Target, a PH domain-containing protein from an arthropod: MAIEAMEGPLCKWTNVMKGWQYRWFVLDDNAGLLSYYTSKEKMIKGDRRGCVRLKGAVIGIDDEDDSTFTITVDGKMFHFQVECQLSLNS
Starting binder, a nanobody: EVQLVESGGGLVQAGGSLRLFCAASGFTLTNAPTAWLRQAPGKRREWVALIFSERYAFYADSVKDRFTISRDNAKNTVSLQMNSLKPEDTAIYFCARSRPDGGALWGQGTQVTVSS

Residues are numbered sequentially along each chain as shown, so the binder's numbers are not those of a standard antibody scheme. Every structure and every binding outcome described here is computed, not measured, and whether any of these designs truly binds is unknown.

The starting binder's modelled site has three regions. The first is greasy: binder W47, L50, F52, Y56 and F58 cover target residues including L10, L34, L54, I59, I61 and F69. The second is acidic: binder R55 forms a salt bridge with target D29, and S53 hydrogen-bonds to the same residue. The third is the target's edge around P9, V82 and E83, met by the binder's CDR3, chiefly S98, A104 and W106. One flaw is visible: binder E46 sits close to target D66, and both are negative.

The starting binder is the first current lead, and each candidate is built on the lead of its moment.

### Candidate 1: F58L/Y59N/S98G

In CDR2, F58 packs against target L54 and I59, and neighbouring Y59 grazes I59. In CDR3, the S98 side chain hydrogen-bonds to the backbone of P9 and V82. The three substitutions shrink both aromatics and remove the serine's side chain.

The binder with F58L/Y59N/S98G is predicted to underperform the current lead by a wide margin, so the lead stays. The model places none of the new residues reliably. Glycine has no side chain to hydrogen-bond with, a likely contributor, though the three changes cannot be separated.

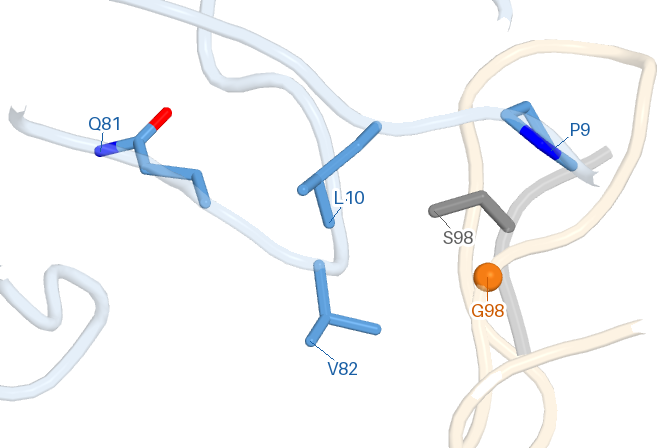
Close-up of S98G near target P9, L10, Q81 and V82, with the old side chain gray, the new one orange and the target's residues blue. Here and below, any dashes link polar atoms that lie close in one sampled model; the discussion ignores those that don't recur across predictions.

### Candidate 2: S53R

S53, in CDR2, hydrogen-bonds to target D29. The substitution puts a long, positive side chain beside this acidic residue.

Where S53R is made, the binder's predicted affinity slips severely, and the current lead is kept. No dependable pose emerges for R53. Attraction to D29 might suggest the opposite result; perhaps a second arginine is poorly tolerated beside R55, which already pairs with D29.

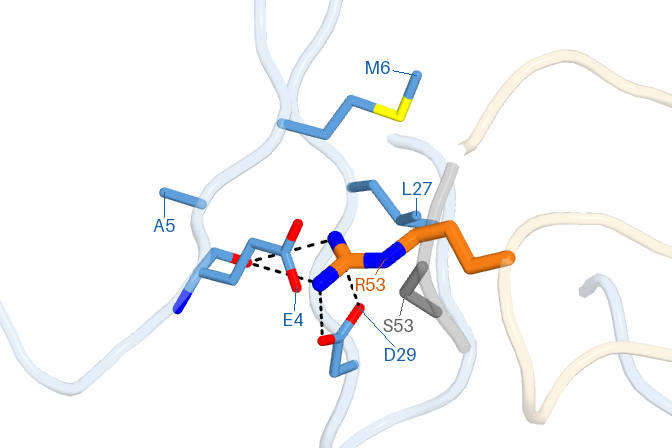
Close-up of S53R, with target E4, A5, M6, L27 and D29.

### Candidate 3: S98R/P100E/G102T

All three positions are in CDR3. S98 bonds to the backbone of P9 and V82, P100 lightly touches P9, Y22 and W24, and G102 shares a backbone-to-backbone hydrogen bond with C84.

Computed for S98R/P100E/G102T: about the same binding to the target as the current lead, which therefore remains. R98 keeps a hydrogen bond to the backbone of V82 and spreads over P9, L10, C11 and V82, while E100 packs against W24. T102 loses the C84 bond. The arginine's broader contact may offset that loss.

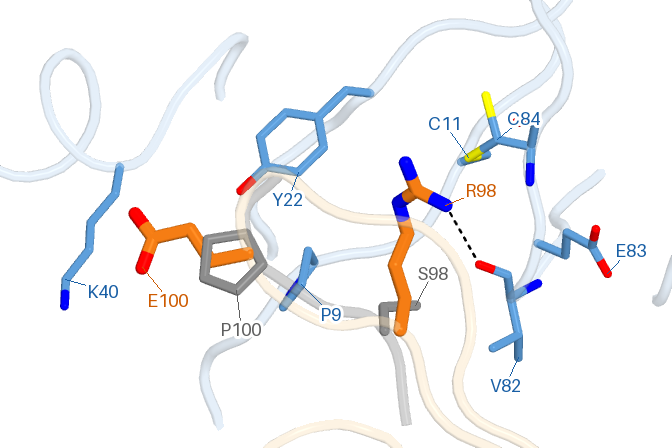
Close-up of S98R and P100E, with target P9, C11, Y22, K40, V82, E83 and C84.

### Candidate 4: S98V

Here S98 changes alone. Valine is slightly larger than serine and has no polar group to replace the bonds to P9 and V82.

Carrying S98V, the complex with the target is predicted to be less stable than the current lead, which is retained. V98 has no trustworthy placement. The lost hydrogen-bonding ability is a plausible reason, since R98, which keeps the V82 bond, appears in a candidate that holds level.

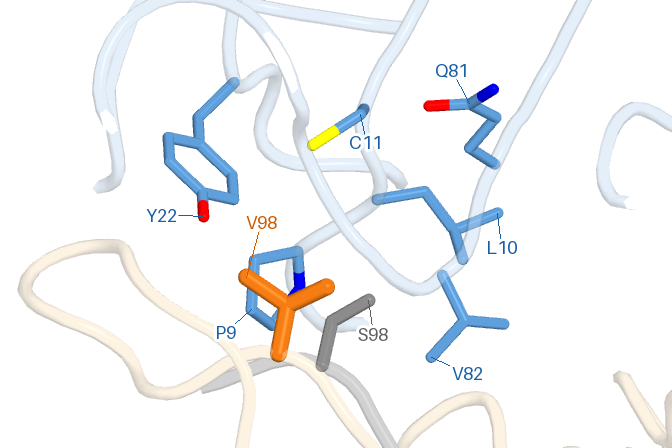
Close-up of S98V, with target P9, L10, C11, Y22, Q81 and V82.

### Candidate 5: T30I/S53G/Y59S

T30, in CDR1, has no steady contact with the target. S53 bonds to D29, and Y59 brushes I59. The substitutions make position 30 greasy and trim the two CDR2 residues.

With T30I/S53G/Y59S in place, predicted binding falls steeply, and the current lead stands. None of the three is confidently positioned. G53 cannot make a side-chain hydrogen bond to D29, which probably hurts, but the shares of the other two changes are unknown.

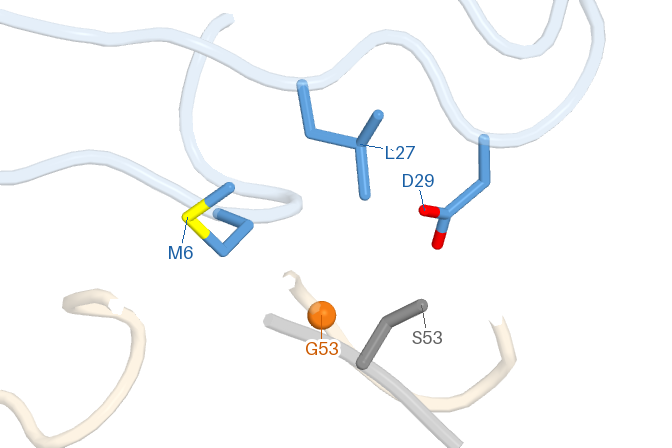
Close-up of S53G, with target M6, L27 and D29.

### Candidate 6: S98T/G103Q/A104T

S98 holds the backbone of P9 and V82, G103 skims V82 and E83, and A104 packs against those same two residues. All three CDR3 side chains grow.

The binder with S98T/G103Q/A104T is predicted to underperform the current lead by a large margin, and is set aside. The contacts of the new residues cannot be read with confidence. Threonine keeps serine's hydroxyl, so polarity at 98 does not explain the drop; added bulk along this edge may.

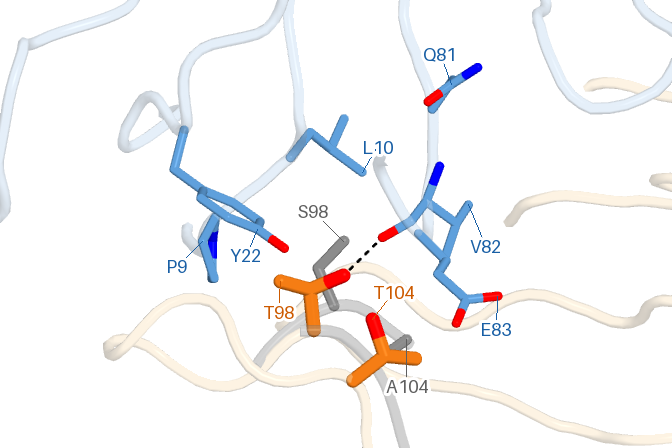
Close-up of S98T and A104T, with target P9, L10, Y22, Q81, V82 and E83.

### Candidate 7: A32N/Y56L/F58M

A32, in CDR1, lightly meets E7 and G8. Y56 packs against L27, D29, G32 and L54 and also hydrogen-bonds to the backbone of D29. F58 covers L54 and I59. The substitutions replace both aromatics with flexible aliphatic side chains.

Where A32N/Y56L/F58M is made, the binder's predicted affinity slips greatly; the current lead is unchanged. The model settles on no clear arrangement. L56 lacks the hydroxyl that can bond to D29, a possible factor among three.

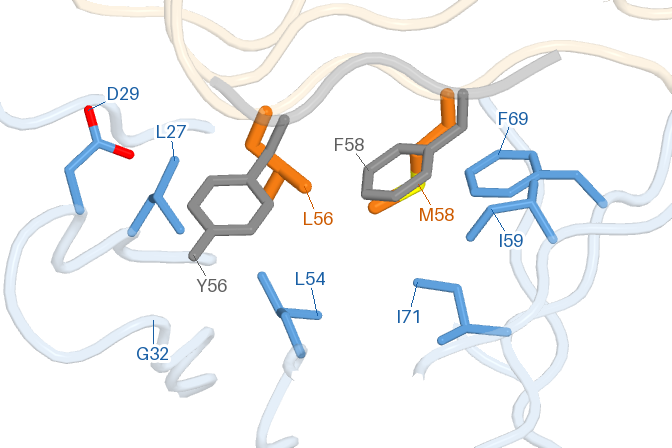
Close-up of Y56L and F58M, with target L27, D29, G32, L54, I59, F69 and I71.

### Candidate 8: S53M/R99L/P100L

S53 bonds to D29, while R99 and P100, in CDR3, make only light contact around P9, Y22 and W24. All three become greasy.

Computed for S53M/R99L/P100L: much weaker binding to the target, so the current lead holds its place. No reliable contacts can be assigned. Methionine offers D29 neither charge nor a good hydrogen bond, which may account for part of the loss.

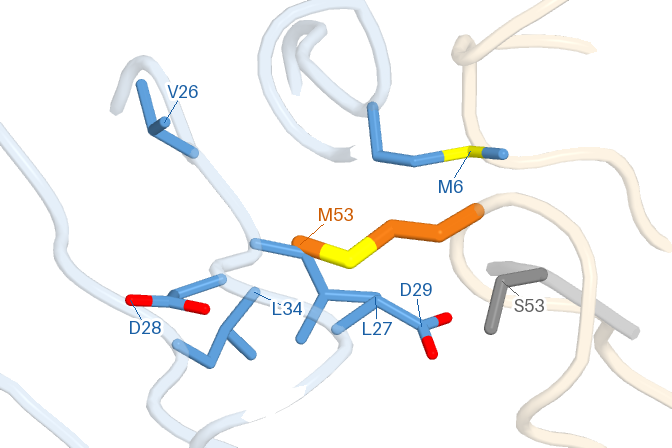
Close-up of S53M, laid onto the earlier design's pose, with target M6, V26, L27, D28, D29 and L34.

### Candidate 9: F58W

F58, packed on L54 and I59, is replaced alone by the larger aromatic tryptophan.

Carrying F58W, the complex with the target is predicted to be less stable than the current lead, which carries on. W58 has no firm pose. Greasiness is preserved, so size is the likelier problem.

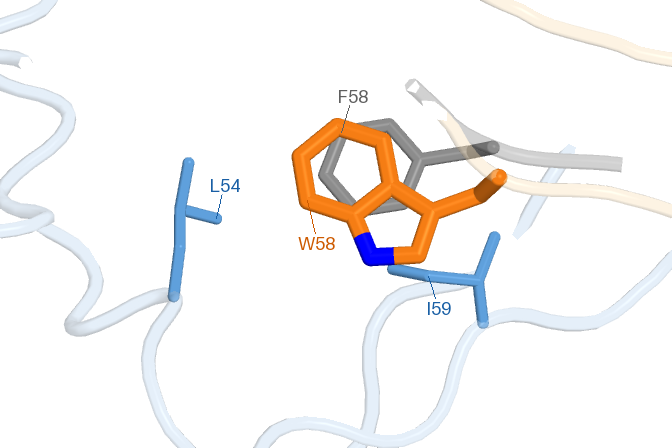
Close-up of F58W, with target L54 and I59.

### Candidate 10: F52D/F58S/R99W

F52 packs on L10 and L34, F58 on L54 and I59, and R99 grazes P9 and Y22. Two greasy residues become polar, one of them charged, while R99 becomes a large aromatic.

With F52D/F58S/R99W in place, predicted binding falls far below the current lead, which remains the base. The new side chains are not placed dependably. Setting a charged aspartate against leucines is probably costly, though its share cannot be isolated.

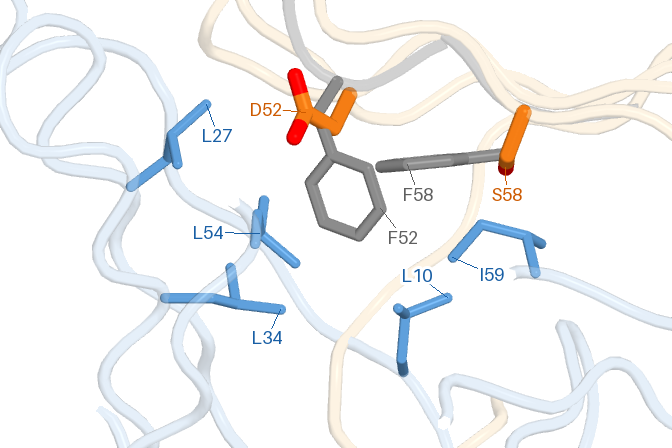
Close-up of F52D and F58S, laid onto the earlier design's pose, with target L10, L27, L34, L54 and I59.

### Candidate 11: T34M

T34, in CDR1, has no steady contact with the target. The substitution exchanges a small polar side chain for a longer, greasy one.

The binder with T34M is predicted to outbind the current lead by a wide margin and becomes the new lead. M34 itself still touches nothing on the target. Elsewhere, N31 now packs on E4, A60 on I61 and S98 on Y22, while P33 loses L10, S98 its bond to P9, and G102 its bond to C84. These mixed changes do not explain the size of the gain; M34 may act indirectly, by steadying the binder's own loops.

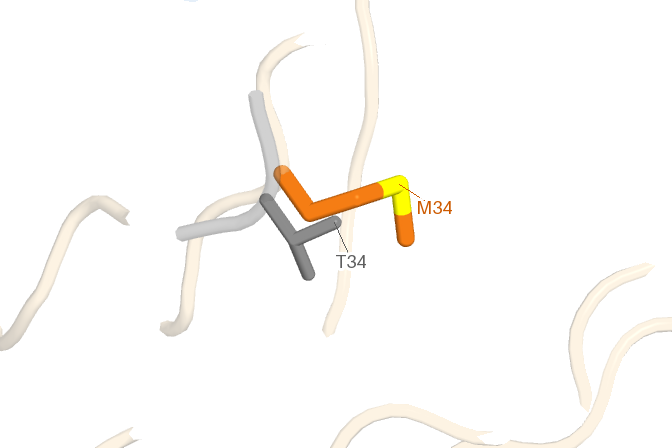
Close-up of T34M, where no target residue is close enough to be drawn.

### Candidate 12: S98W

On the M34 background, S98 packs on P9 and Y22 and hydrogen-bonds to the backbone of V82. Tryptophan replaces it alone.

Where S98W is made, the binder's predicted affinity slips heavily, leaving the M34 design in the lead. W98 cannot be placed with confidence. Its bulky, rigid ring probably fits poorly where serine sits.

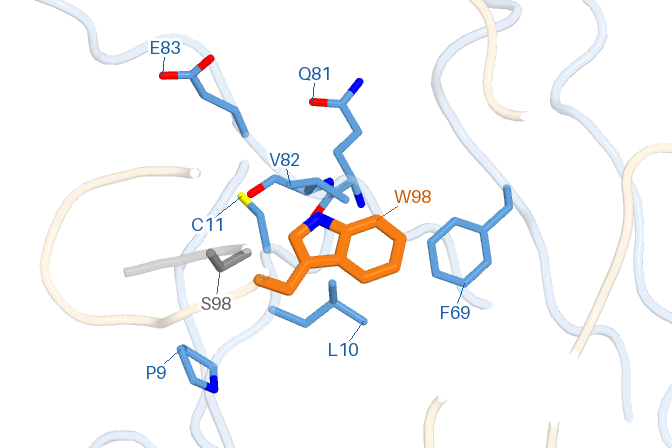
Close-up of S98W, laid onto the earlier design's pose, with target P9, L10, C11, F69, Q81, V82 and E83.

### Candidate 13: T30S/F58L/D101G

T30 and D101 have no steady target contacts; F58 packs on L54 and I59. The substitutions trim all three side chains.

Computed for T30S/F58L/D101G: far weaker binding to the target, and the M34 lead stays. The model gives no secure contacts for the new residues, and nothing here identifies which change is responsible.

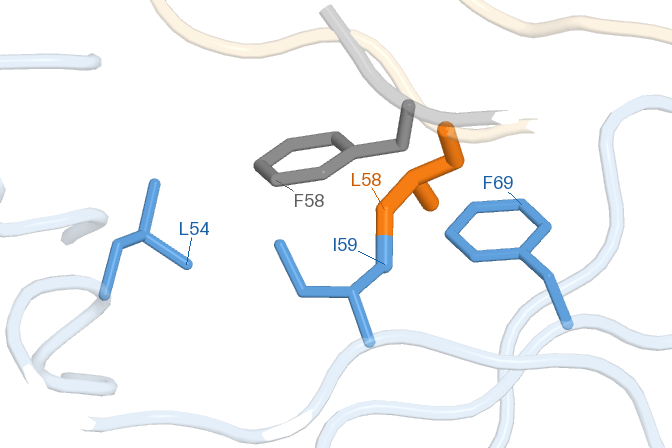
Close-up of F58L in this candidate, with target L54, I59 and F69.

### Candidate 14: F58L/R99Q/D101G

F58L and D101G appear again, now with R99Q in place of T30S. R99 only grazes P9 and Y22, and D101 still has no steady contact.

Carrying F58L/R99Q/D101G, the complex with the target is predicted to be more stable than the current lead, so all three substitutions are carried forward with M34. L58 packs on I59, F69 and I71, giving up L54, and L50 gains L10; N31 loses E4. The smaller L58 may settle better among these greasy residues, but the previous candidate shows that its benefit depends on its companions.

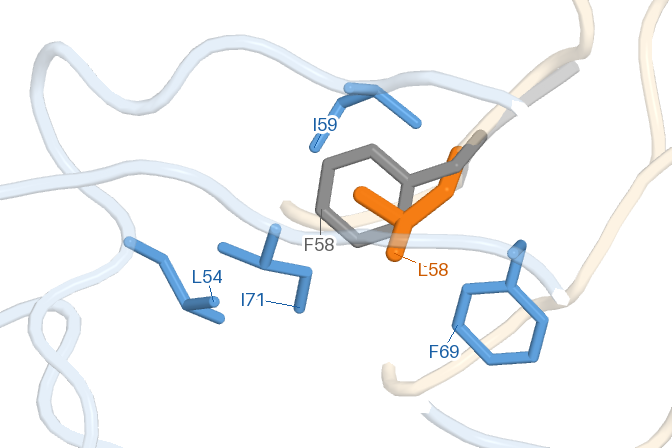
Close-up of F58L in this candidate, with target L54, I59, F69 and I71.

### Candidate 15: Y56T/L58I/Y59W

Y56 packs on L27, D29, G32 and L54; L58 covers I59, F69 and I71; Y59 touches I59 lightly. Position 56 loses its ring, 58 changes shape, and 59 gains bulk.

With Y56T/L58I/Y59W in place, predicted binding falls sharply, and the current lead is kept. No pose is convincing. Threonine is too small to replace tyrosine's broad contact, a probable part of the loss.

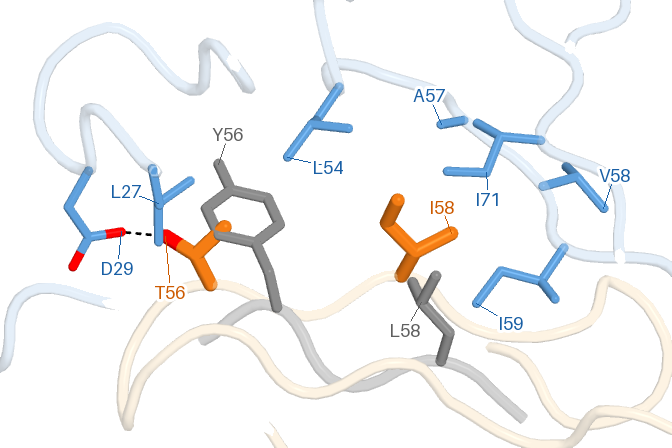
Close-up of Y56T and L58I, with target L27, D29, L54, A57, V58, I59 and I71.

### Candidate 16: A35V/F52M/A104Y

A35 lightly touches V82, F52 packs on M6, L10 and L34, and A104 packs on V82 and E83. The two alanines grow, and F52 loses its ring.

The binder with A35V/F52M/A104Y is predicted to underperform the current lead badly, and the lead stands. The new contacts are unresolved. Crowding near V82, where both alanines sit, is one possible cause.

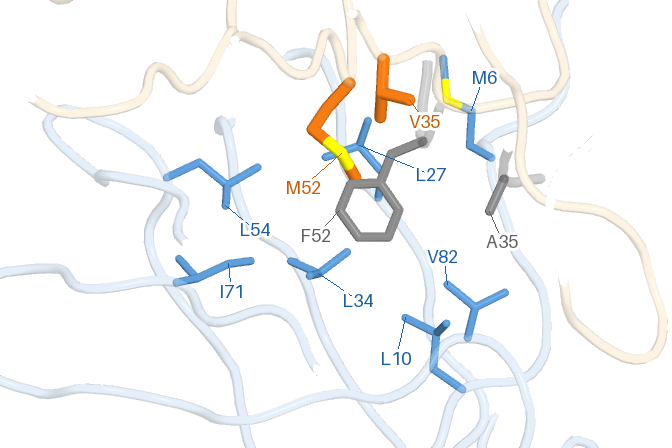
Close-up of F52M and A35V, with target M6, L10, L27, L34, L54, I71 and V82.

### Candidate 17: L58M/Y59G/G103E

L58 packs on I59, F69 and I71, Y59 brushes I59, and the backbone of G103 hydrogen-bonds to Y22. The last substitution adds a negative charge near target E83.

Where L58M/Y59G/G103E is made, the binder's predicted affinity slips substantially, so the lead does not change. M58 keeps only I59, G59 touches nothing steadily, and E103 loses the Y22 bond while skimming V82 and E83. G102 regains its C84 bond, evidently without compensating. Repulsion between E103 and E83 may contribute.

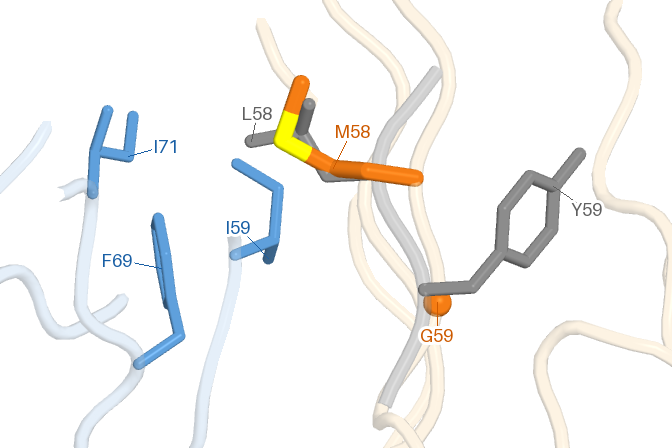
Close-up of L58M and Y59G, with target I59, F69 and I71.

### Candidate 18: A96T

A96, at the start of CDR3, lightly touches V82. Threonine is larger and polar.

Computed for A96T: much weaker binding to the target, and the lead is retained. T96 packs more fully on V82, but W106 no longer packs on E83. The extra bulk may disturb its surroundings, so more contact at one position need not mean a better predicted complex.

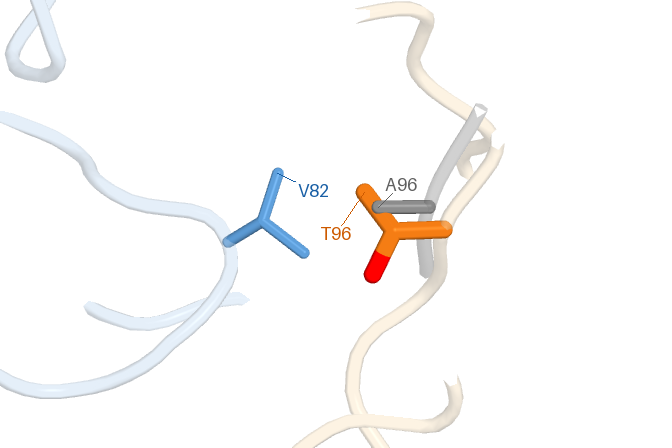
Close-up of A96T, with target V82.

### The best design

The overall best is candidate 14, which differs from the start by T34M/F58L/R99Q/D101G and is predicted to bind far better than it.

Best binder: EVQLVESGGGLVQAGGSLRLFCAASGFTLTNAPMAWLRQAPGKRREWVALIFSERYALYADSVKDRFTISRDNAKNTVSLQMNSLKPEDTAIYFCARSQPGGGALWGQGTQVTVSS

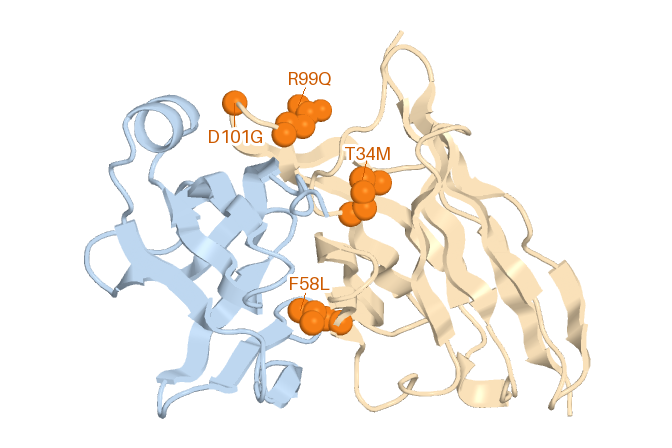
The whole final complex, with the target pale blue, the binder pale orange, and the side chains that differ from the start shown as orange spheres.

### What this target wants from a binder

The predictions favor a greasy centre. W47, L50, F52, Y56 and L58 cover it, and F52 and Y56 are best left aromatic, although their replacements were tried only in groups. Position 58 favors a greasy side chain of moderate size: tryptophan alone is predicted to be worse, while leucine helps only in the right company.

Beside D29, the predictions favor keeping R55, which was never varied, and a small polar S53. Arginine at 53 fares badly alone; glycine and methionine fail only within groups.

At the V82 edge, S98 suits its place. Valine and tryptophan alone are predicted to weaken binding, whereas arginine holds level within a group. A96 should stay small, and bulk or negative charge at 103 and 104 looks risky near E83, though neither position was tested alone.

Finally, M34 shows that a residue without target contact can still matter greatly in the predictions. The E46–D66 clash of like charges remains untested.